Mutating a nanobody against a Bacillota KTSC domain-containing protein

Target, a KTSC domain-containing protein from Bacillota: MNPVRSSHLKAVGYDEESRTMRVEFHNGIYLYFDVPRTVYEGLLRAPSKGRFHAARIKYKYRYQKDTEVYSLIS

Starting nanobody, numbered sequentially along the chain: QVQLAESGGGLVQPGGSLRLSCSASGGINRYPITGWYRQAPGKQRELVASIISFPNSITNYADSVKGRFTISRDNVEKRVYLEMNNLKPEDTAVYYCNARRSSDNYWGQGTQVTVSS

Computed backbone of the complex, before any changes:
């Protein structure tokens, strides 16, 4: 996880093999699936990570909040 | 089509230990969310432990197994493990490996764990 300076984002991490990005917000942790590494790197370099997330990530990639990944699945 | 394979189940006395292992065709490392569930006869399948594979792994455990069970993931061997210590009769169940990514959700066939004197 890489700490970042942002009013909304605390840290970002990326796993190459699963192509999964984890974003730690002050209000929770989210997993974004099938994210190209270039998008992760773009977020790291962005002048406003919150705006980059809103513009390039939030509505483009499927995601789950960390607490939701522990729910029972049948 | 992904297939999960569990191993390490068996019969053990109370207080004993077992180590379950799970692998996936194509490699378990492709699934950021993996875990173990169990189902005893007449009961619903319940979460035992889960691990989110990331630079800093996040684990979660059912209250009934905390302090006794440890989930781990080996990215070199590409396996997910469940180390079960101080086993009790109430741990008797079929244990299932689970692997998830996005909308994909895969289950193994299960391995029987029986704790009996």

All structures and binding changes here are computational predictions, and none has been checked by measurement.

Trial 1. The starting nanobody is the first template, and it takes Y31->T/S50->Y/T59->I. Its Y31 grazes target S18, S50 rests against target Y70, and T59 has no stable partner. Predicted binding shows a loss relative to the template. The variant cannot be placed reliably on the target, so contacts do not identify the cause.

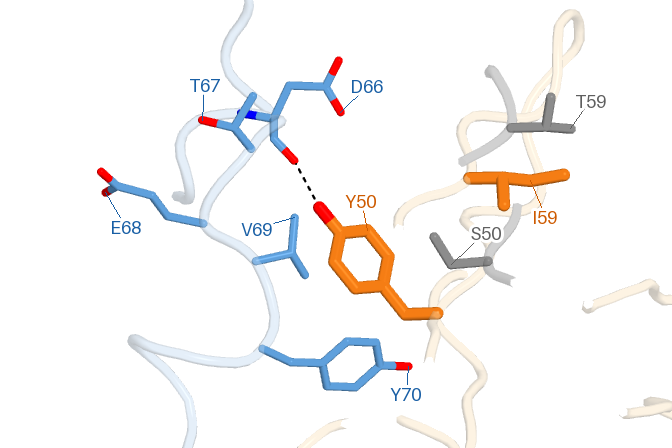
S50->Y/T59->I with target D66 through Y70, showing old side chains in gray, new ones in orange and target residues in blue. The close-ups each come from a single predicted structure, whose polar contacts are dashed; the text goes by what most predictions agree on, which may be fewer bonds.

Trial 2. N29->K/F54->A changes CDR1 and CDR2. N29 hydrogen-bonds to target E17, while F54 lies across target G13 to D15, T20 to R22 and L31. Grafting the pair onto the template loosens its predicted grip. No dependable pose emerges. Alanine probably cannot cover the ring's broad footprint, though the lysine may contribute too.

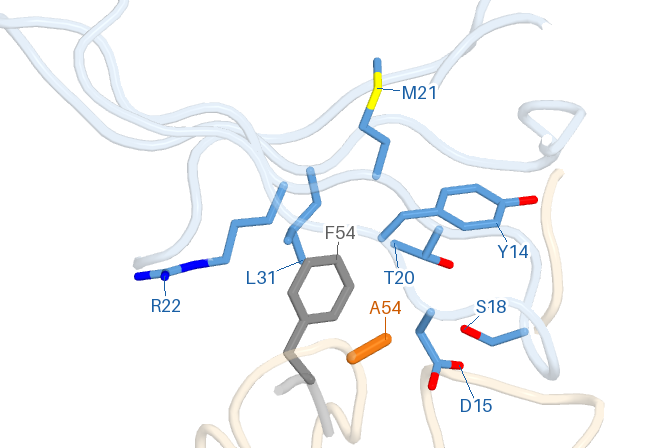
F54->A with target Y14, D15, T20, M21, R22 and L31.

Trial 3. In R30->N/N56->Q/S103->G, R30 skims target E17 and S18, N56 makes a backbone hydrogen bond to target R22, and S103 just reaches target R62. When you put these into the binder, predicted affinity falls. The placement is uncertain, leaving the loss unexplained.

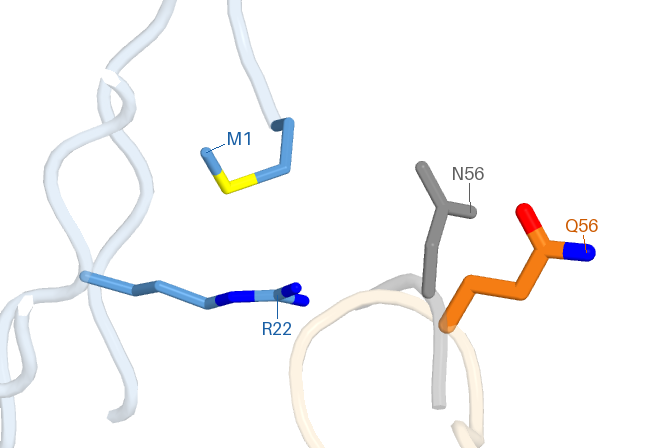
N56->Q with target M1 and R22.

Trial 4. N29->D/I33->F/S103->R replaces the asparagine bonded to target E17, the isoleucine nestled against target L31, F33 and V69, and the serine near target R62. The set weakens modelled binding. There is no trustworthy pose, but an aspartate facing a glutamate and a ring crowding the isoleucine's space are both plausible causes.

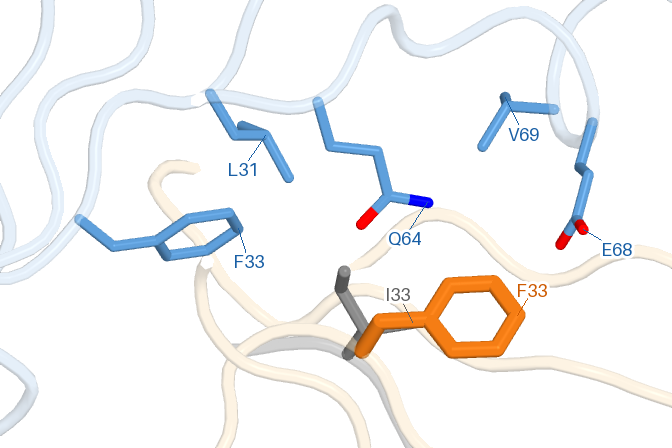
I33->F with target L31, F33, Q64, E68 and V69.

Trial 5. N29->D/I33->Y/N56->G again alters the partners of target E17 and the target's L31/F33/V69 patch, along with the residue whose backbone meets target R22. Computed binding comes out below the template's. The complex is too uncertain to read, and because D29 recurs, charge and ring size remain confounded.

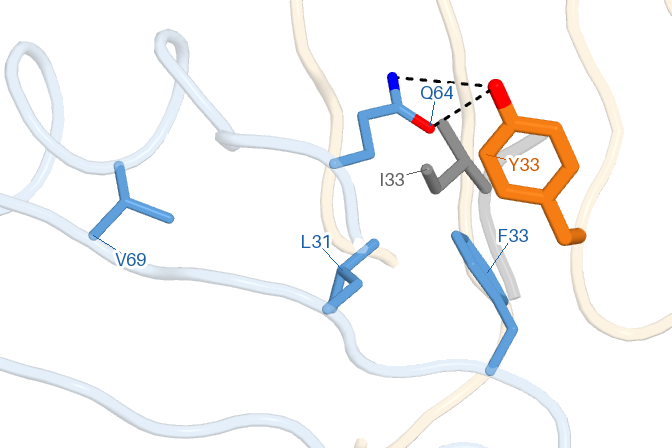
I33->Y with target L31, F33, Q64 and V69.

Trial 6. I33->F/N56->G/N105->D revisits the residues facing that hydrophobic patch and target R22, and adds N105, which has no lasting contact. Grafted onto the template, the set is predicted to loosen its hold. No pose is convincing. N29 is intact here, so D29 cannot account for all the losses involving position 33.

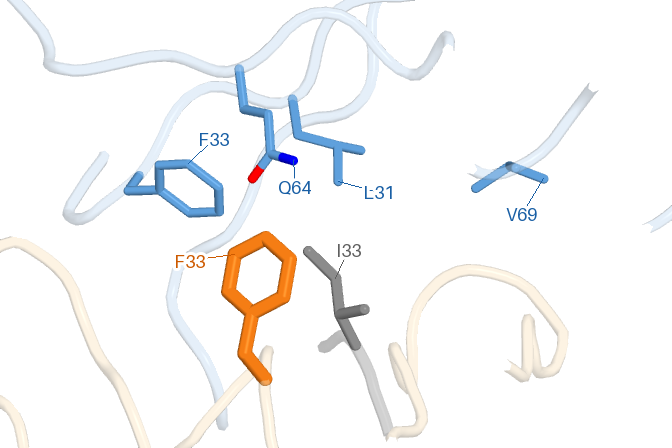
I33->F with target L31, F33, Q64 and V69.

Trial 7. With R30->Y/I33->W/T59->N, the main contact at stake is again I33 on the hydrophobic patch. R30 only brushes target E17 and S18, and T59 is unengaged. Once these go in, expected affinity drops. A reliable pose is lacking. Every aromatic tried at 33 accompanies a loss, which suggests limited room, although none is tested alone.

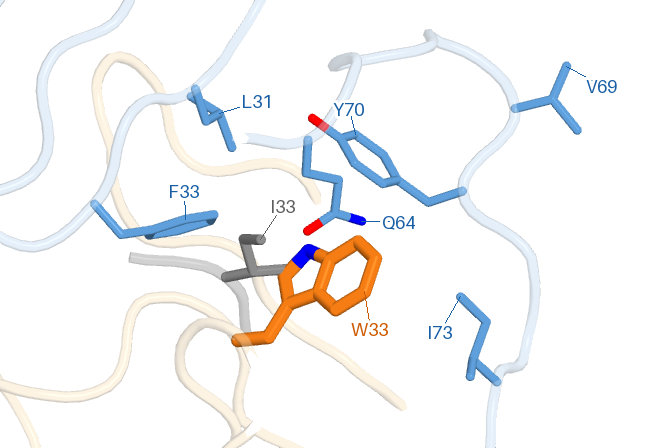
I33->W with target L31, F33, V69, Y70 and I73.

Trial 8. P55->R/S103->I changes peripheral residues that lightly touch target M1 and R62, respectively. The pair leaves predicted binding about as it is, and the template stays. I103 leans on target R62, R55 finds no regular partner, and N56 loses its backbone bond to target R22. The gain and loss may cancel.

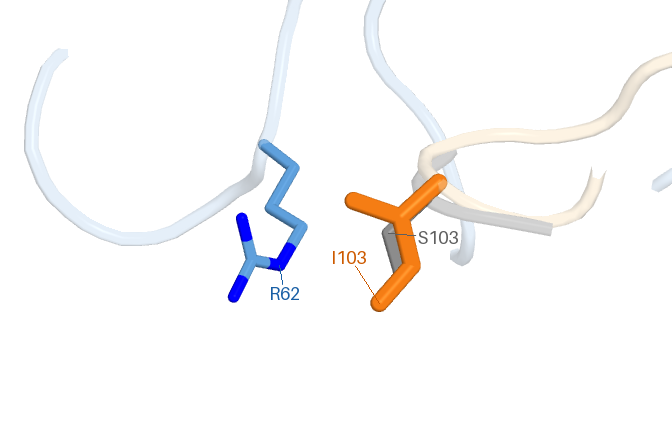
S103->I with target R62.

Trial 9. In S50->F/R100->F/N105->I, S50 contacts target Y70, R100 bonds to the backbone of target V69 and rests on target I73, and N105 is free. The predicted result is rough parity with the template, which is retained. Without a dependable pose, you cannot tell whether the new hydrophobic side chains find partners.

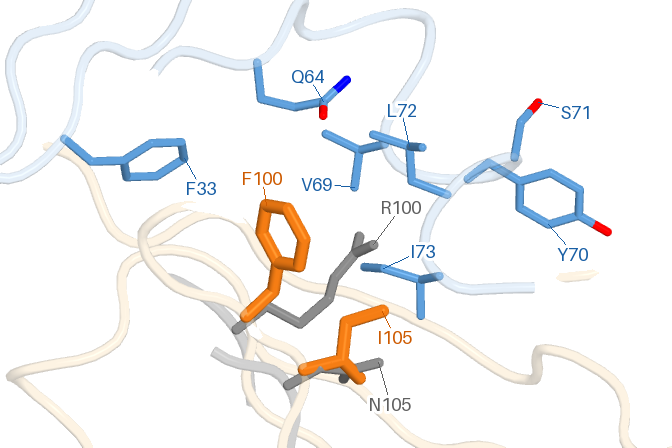
R100->F/N105->I with target F33, Q64 and V69 through I73.

Trial 10. Y31->R/F54->R/S102->L removes a light touch on target S18, the ring spanning the target's Y14/T20/R22 surface, and a serine that contacts target F33 and bonds to target R62. Adding these to the template loosens its modelled grip. The pose is unresolved, but as in trial 2, losing the F54 ring is a likely contributor.

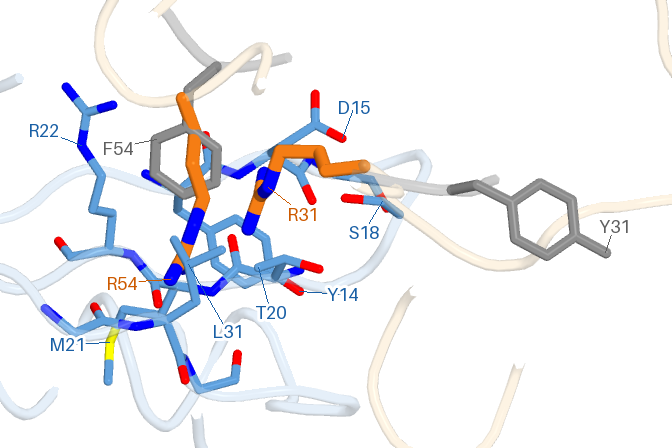
F54->R/Y31->R laid onto the template's pose, with target Y14, D15, S18, T20, R22 and L31.

Trial 11. R101->Y/S102->Y/S103->R rewrites part of CDR3. R101 bonds to the backbone of target S18 and forms a salt bridge with target D34, S102 meets target F33 and R62, and S103 grazes target R62. When you put these in, predicted affinity rises sharply, and the variant becomes the template. Y101 lies against target S18, F33 and D34 and bonds to the target backbone at S18, R19 and D34. Y102 covers target F33, R62 and Q64, while R103 forms a salt bridge with target E68. The pose shifts, taking I33 off target L31 and F33 and bonding R100 to the backbone of target L72. Tyrosine's broad ring and polar tip probably suit this mixed surface, but the mutations share the credit.

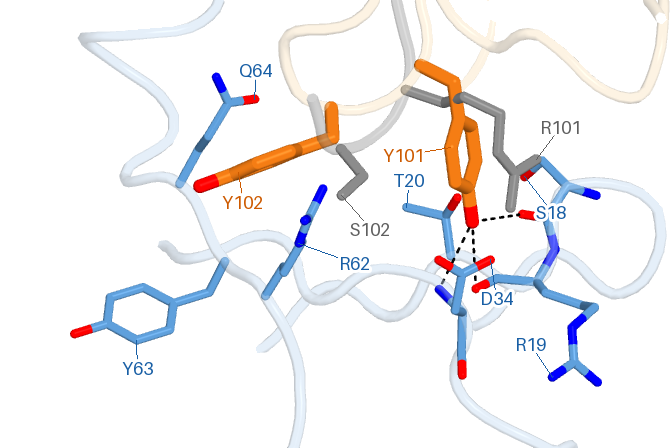
R101->Y/S102->Y with target S18, R19, D34, R62 and Q64.

Trial 12. Next is I52->W/S57->P/R100->V. In the new template, I52 sits against target Y70 and I73, S57 has no consistent contact, and R100 bonds to the backbone of target L72. The combination greatly weakens predicted binding. W52 reaches target L31, D66, V69 and Y70, and V100 meets target I73. However, the L72 bond goes, Y101 leaves target S18, and framework K78 loses its salt bridge to target E17. Those losses may outweigh the added packing.

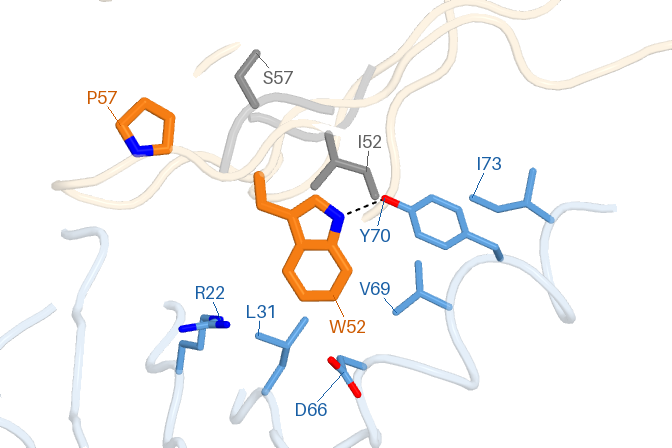
I52->W/S57->P with target R22, L31, D66, V69, Y70 and I73.

Trial 13. P55->S/R100->V replaces a proline now resting on target R22 and the arginine bonded to target L72. Computed binding shows a large loss against the template. V100 again touches target I73 and Y101 again leaves target S18, while I52 comes off target Y70. Shared with trial 12, R100->V is the natural suspect in this background.

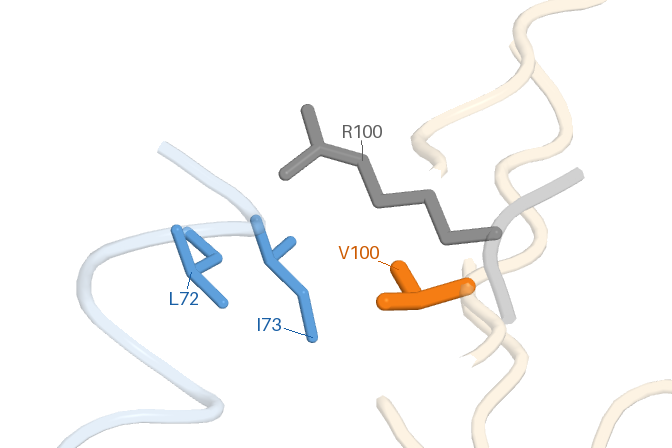
R100->V with target L72 and I73.

Trial 14. P55->S/S57->P/R103->Y changes the proline on target R22, the unengaged S57, and the arginine paired with target E68. Grafting these on improves the predicted grip, giving a new template. Y103 hydrogen-bonds to target E68 and spreads over target Q64 and L72. S55 only skims target M1 and Y14, and P57 has no stable contact. Elsewhere, I58 meets target R22 and framework R73 pairs with target D15. The wider coverage may explain the gain. Y101 leaves target S18 and K78 leaves target E17 here too, so those changes alone seem insufficient to explain the preceding losses.

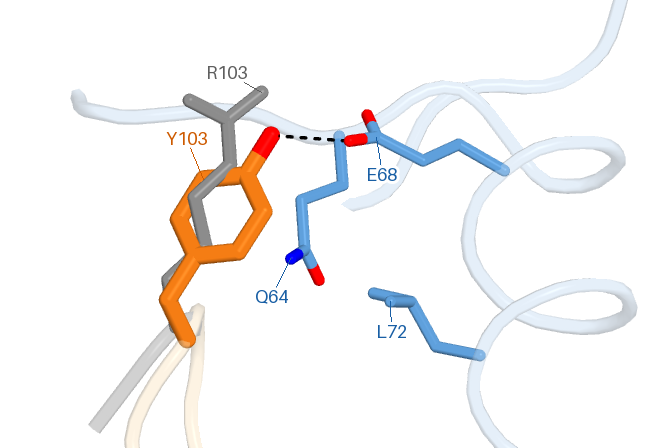
R103->Y with target Q64, E68 and L72.

Trial 15. R30->P/N56->A affects residues at the rim, with R30 brushing target E17 and S18, and N56 brushing target M1. With both in the binder, predicted affinity falls steeply. P30 still grazes target S18 and A56 has no regular partner, so contacts do not explain the drop. Proline might restrict CDR1 unfavorably.

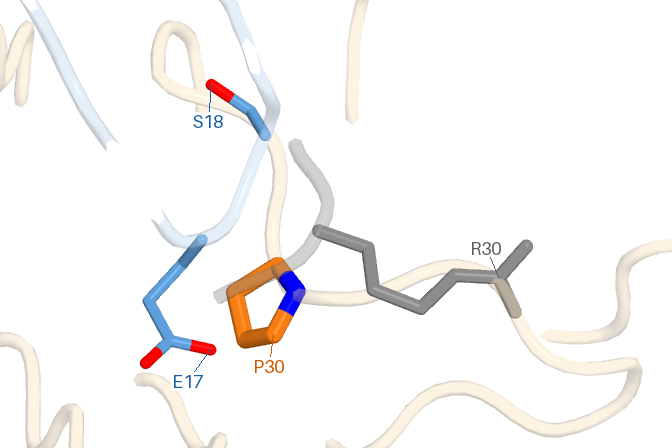
R30->P with target E17 and S18.

Trial 16. In I58->Y/Y103->F, I58 presses against target R22, while Y103 covers target Q64, E68 and L72 and bonds to the glutamate. The pair strongly weakens modelled binding. F103 keeps only target L72, Y58 makes merely glancing contacts, and R73 loses its salt bridge to target D15. Phenylalanine lacks the hydroxyl needed for the bond, but a poor fit at 58 could matter as much.

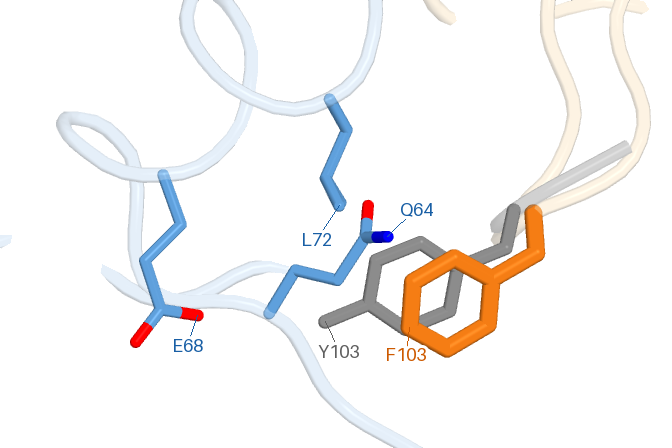
Y103->F with target Q64, E68 and L72.

Trial 17. F54->Y/S55->N/R100->M alters the ring on the target's Y14/T20/R22 surface, the serine near target M1 and Y14, and the arginine against target L72 and I73. Predicted binding is a loss relative to the template. Y54 retains only target D15, N55 grazes target Y14, and M100 keeps the packing without the bond to target L72. The site at 54 may have no room for a hydroxyl, though that mutation is not isolated.

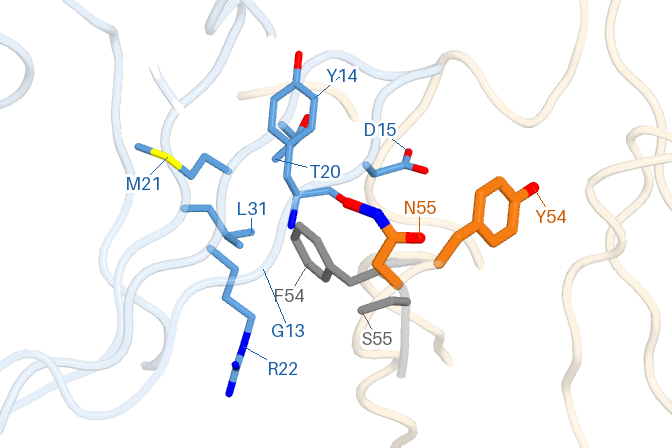
F54->Y/S55->N with target G13 to D15, T20 to R22 and L31.

Trial 18. I52->W/R100->V replaces the isoleucine on target Y70 and the arginine that bonds to target L72 and contacts target I73. On this template, the pair greatly tightens the predicted grip, and it is carried forward. W52 spans target L31, D66, V69 and Y70, V100 sits on target I73, and S55 now hydrogen-bonds with the backbone of target Y14. Trial 12 includes the same pair, and that variant differs from this one only in having P55 and R103. So S55, Y103 or both appear to let the new packing pay off, perhaps through the bonds to target Y14.

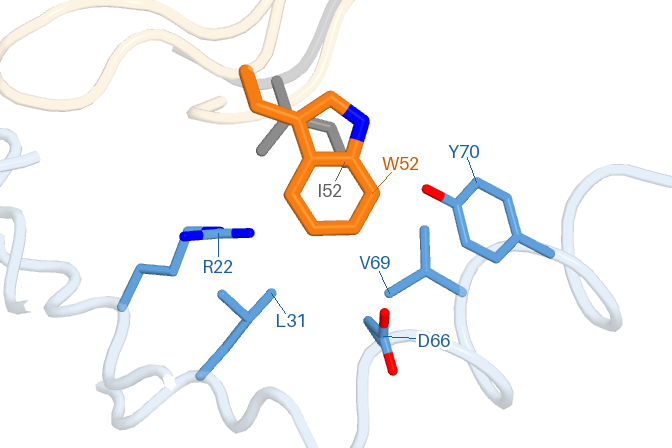
I52->W with target R22, L31, D66, V69 and Y70.

Trial 19. Y101->E/Y102->D exchanges the tyrosines resting on target F33. Y101 also bonds to target D34, and Y102 covers target R62 and Q64. When you put these acids in, predicted affinity falls heavily, so the template stands. No credible pose remains. Lost ring packing and repulsion between E101 and target D34 are likely reasons.

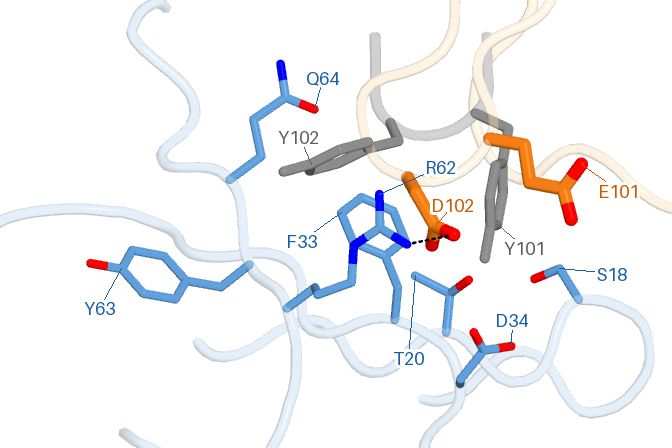
Y101->E/Y102->D with target S18, F33, D34, R62 and Q64.

The best design comes from trial 18 and carries I52->W/P55->S/S57->P/R100->V/R101->Y/S102->Y/S103->Y. It is predicted to bind far better than the starting nanobody, with a confidently modelled interface.

Final sequence: QVQLAESGGGLVQPGGSLRLSCSASGGINRYPITGWYRQAPGKQRELVASIWSFSNPITNYADSVKGRFTISRDNVEKRVYLEMNNLKPEDTAVYYCNAVYYYDNYWGQGTQVTVSS

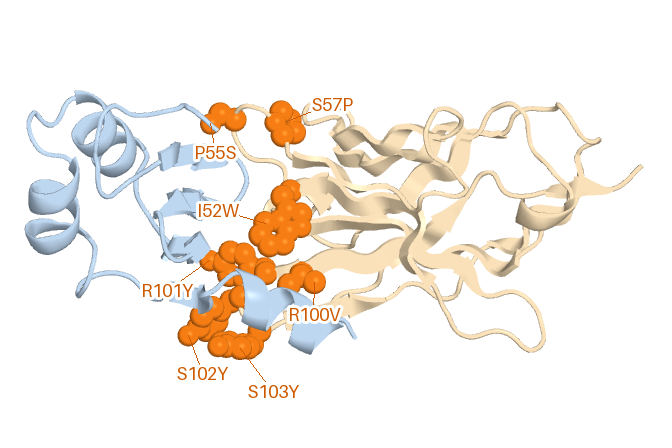
The whole final complex, with the target pale blue, the binder pale orange and side chains that differ from the start as orange spheres.

For this target, the predictions favor aromatic side chains in CDR2 and CDR3, each matched to its site. In CDR2, that means phenylalanine at 54 on the target's Y14/T20/R22 surface and tryptophan at 52 over target L31, D66, V69 and Y70. Beside them, a small polar S55 bonds to the backbone of target Y14, and I58 rests on target R22. In CDR3, they favor tyrosines at 101 and 102 around target F33, and another at 103 whose hydroxyl can reach target E68. V100 joins framework Y37 and W107 around target I73, but the W52/V100 pair is favored only with S55 and Y103 already in place. Polar support comes from N29 at target E17, R73 at target D15 and N105 at the backbone of target L72.

The predictions disfavor variants that replace F54, put a ring at 33 or place acids at 101 and 102, as well as the pairs R30->P/N56->A and I58->Y/Y103->F. Every trial combines mutations, so treat each preference as conditional on the rest of the binder.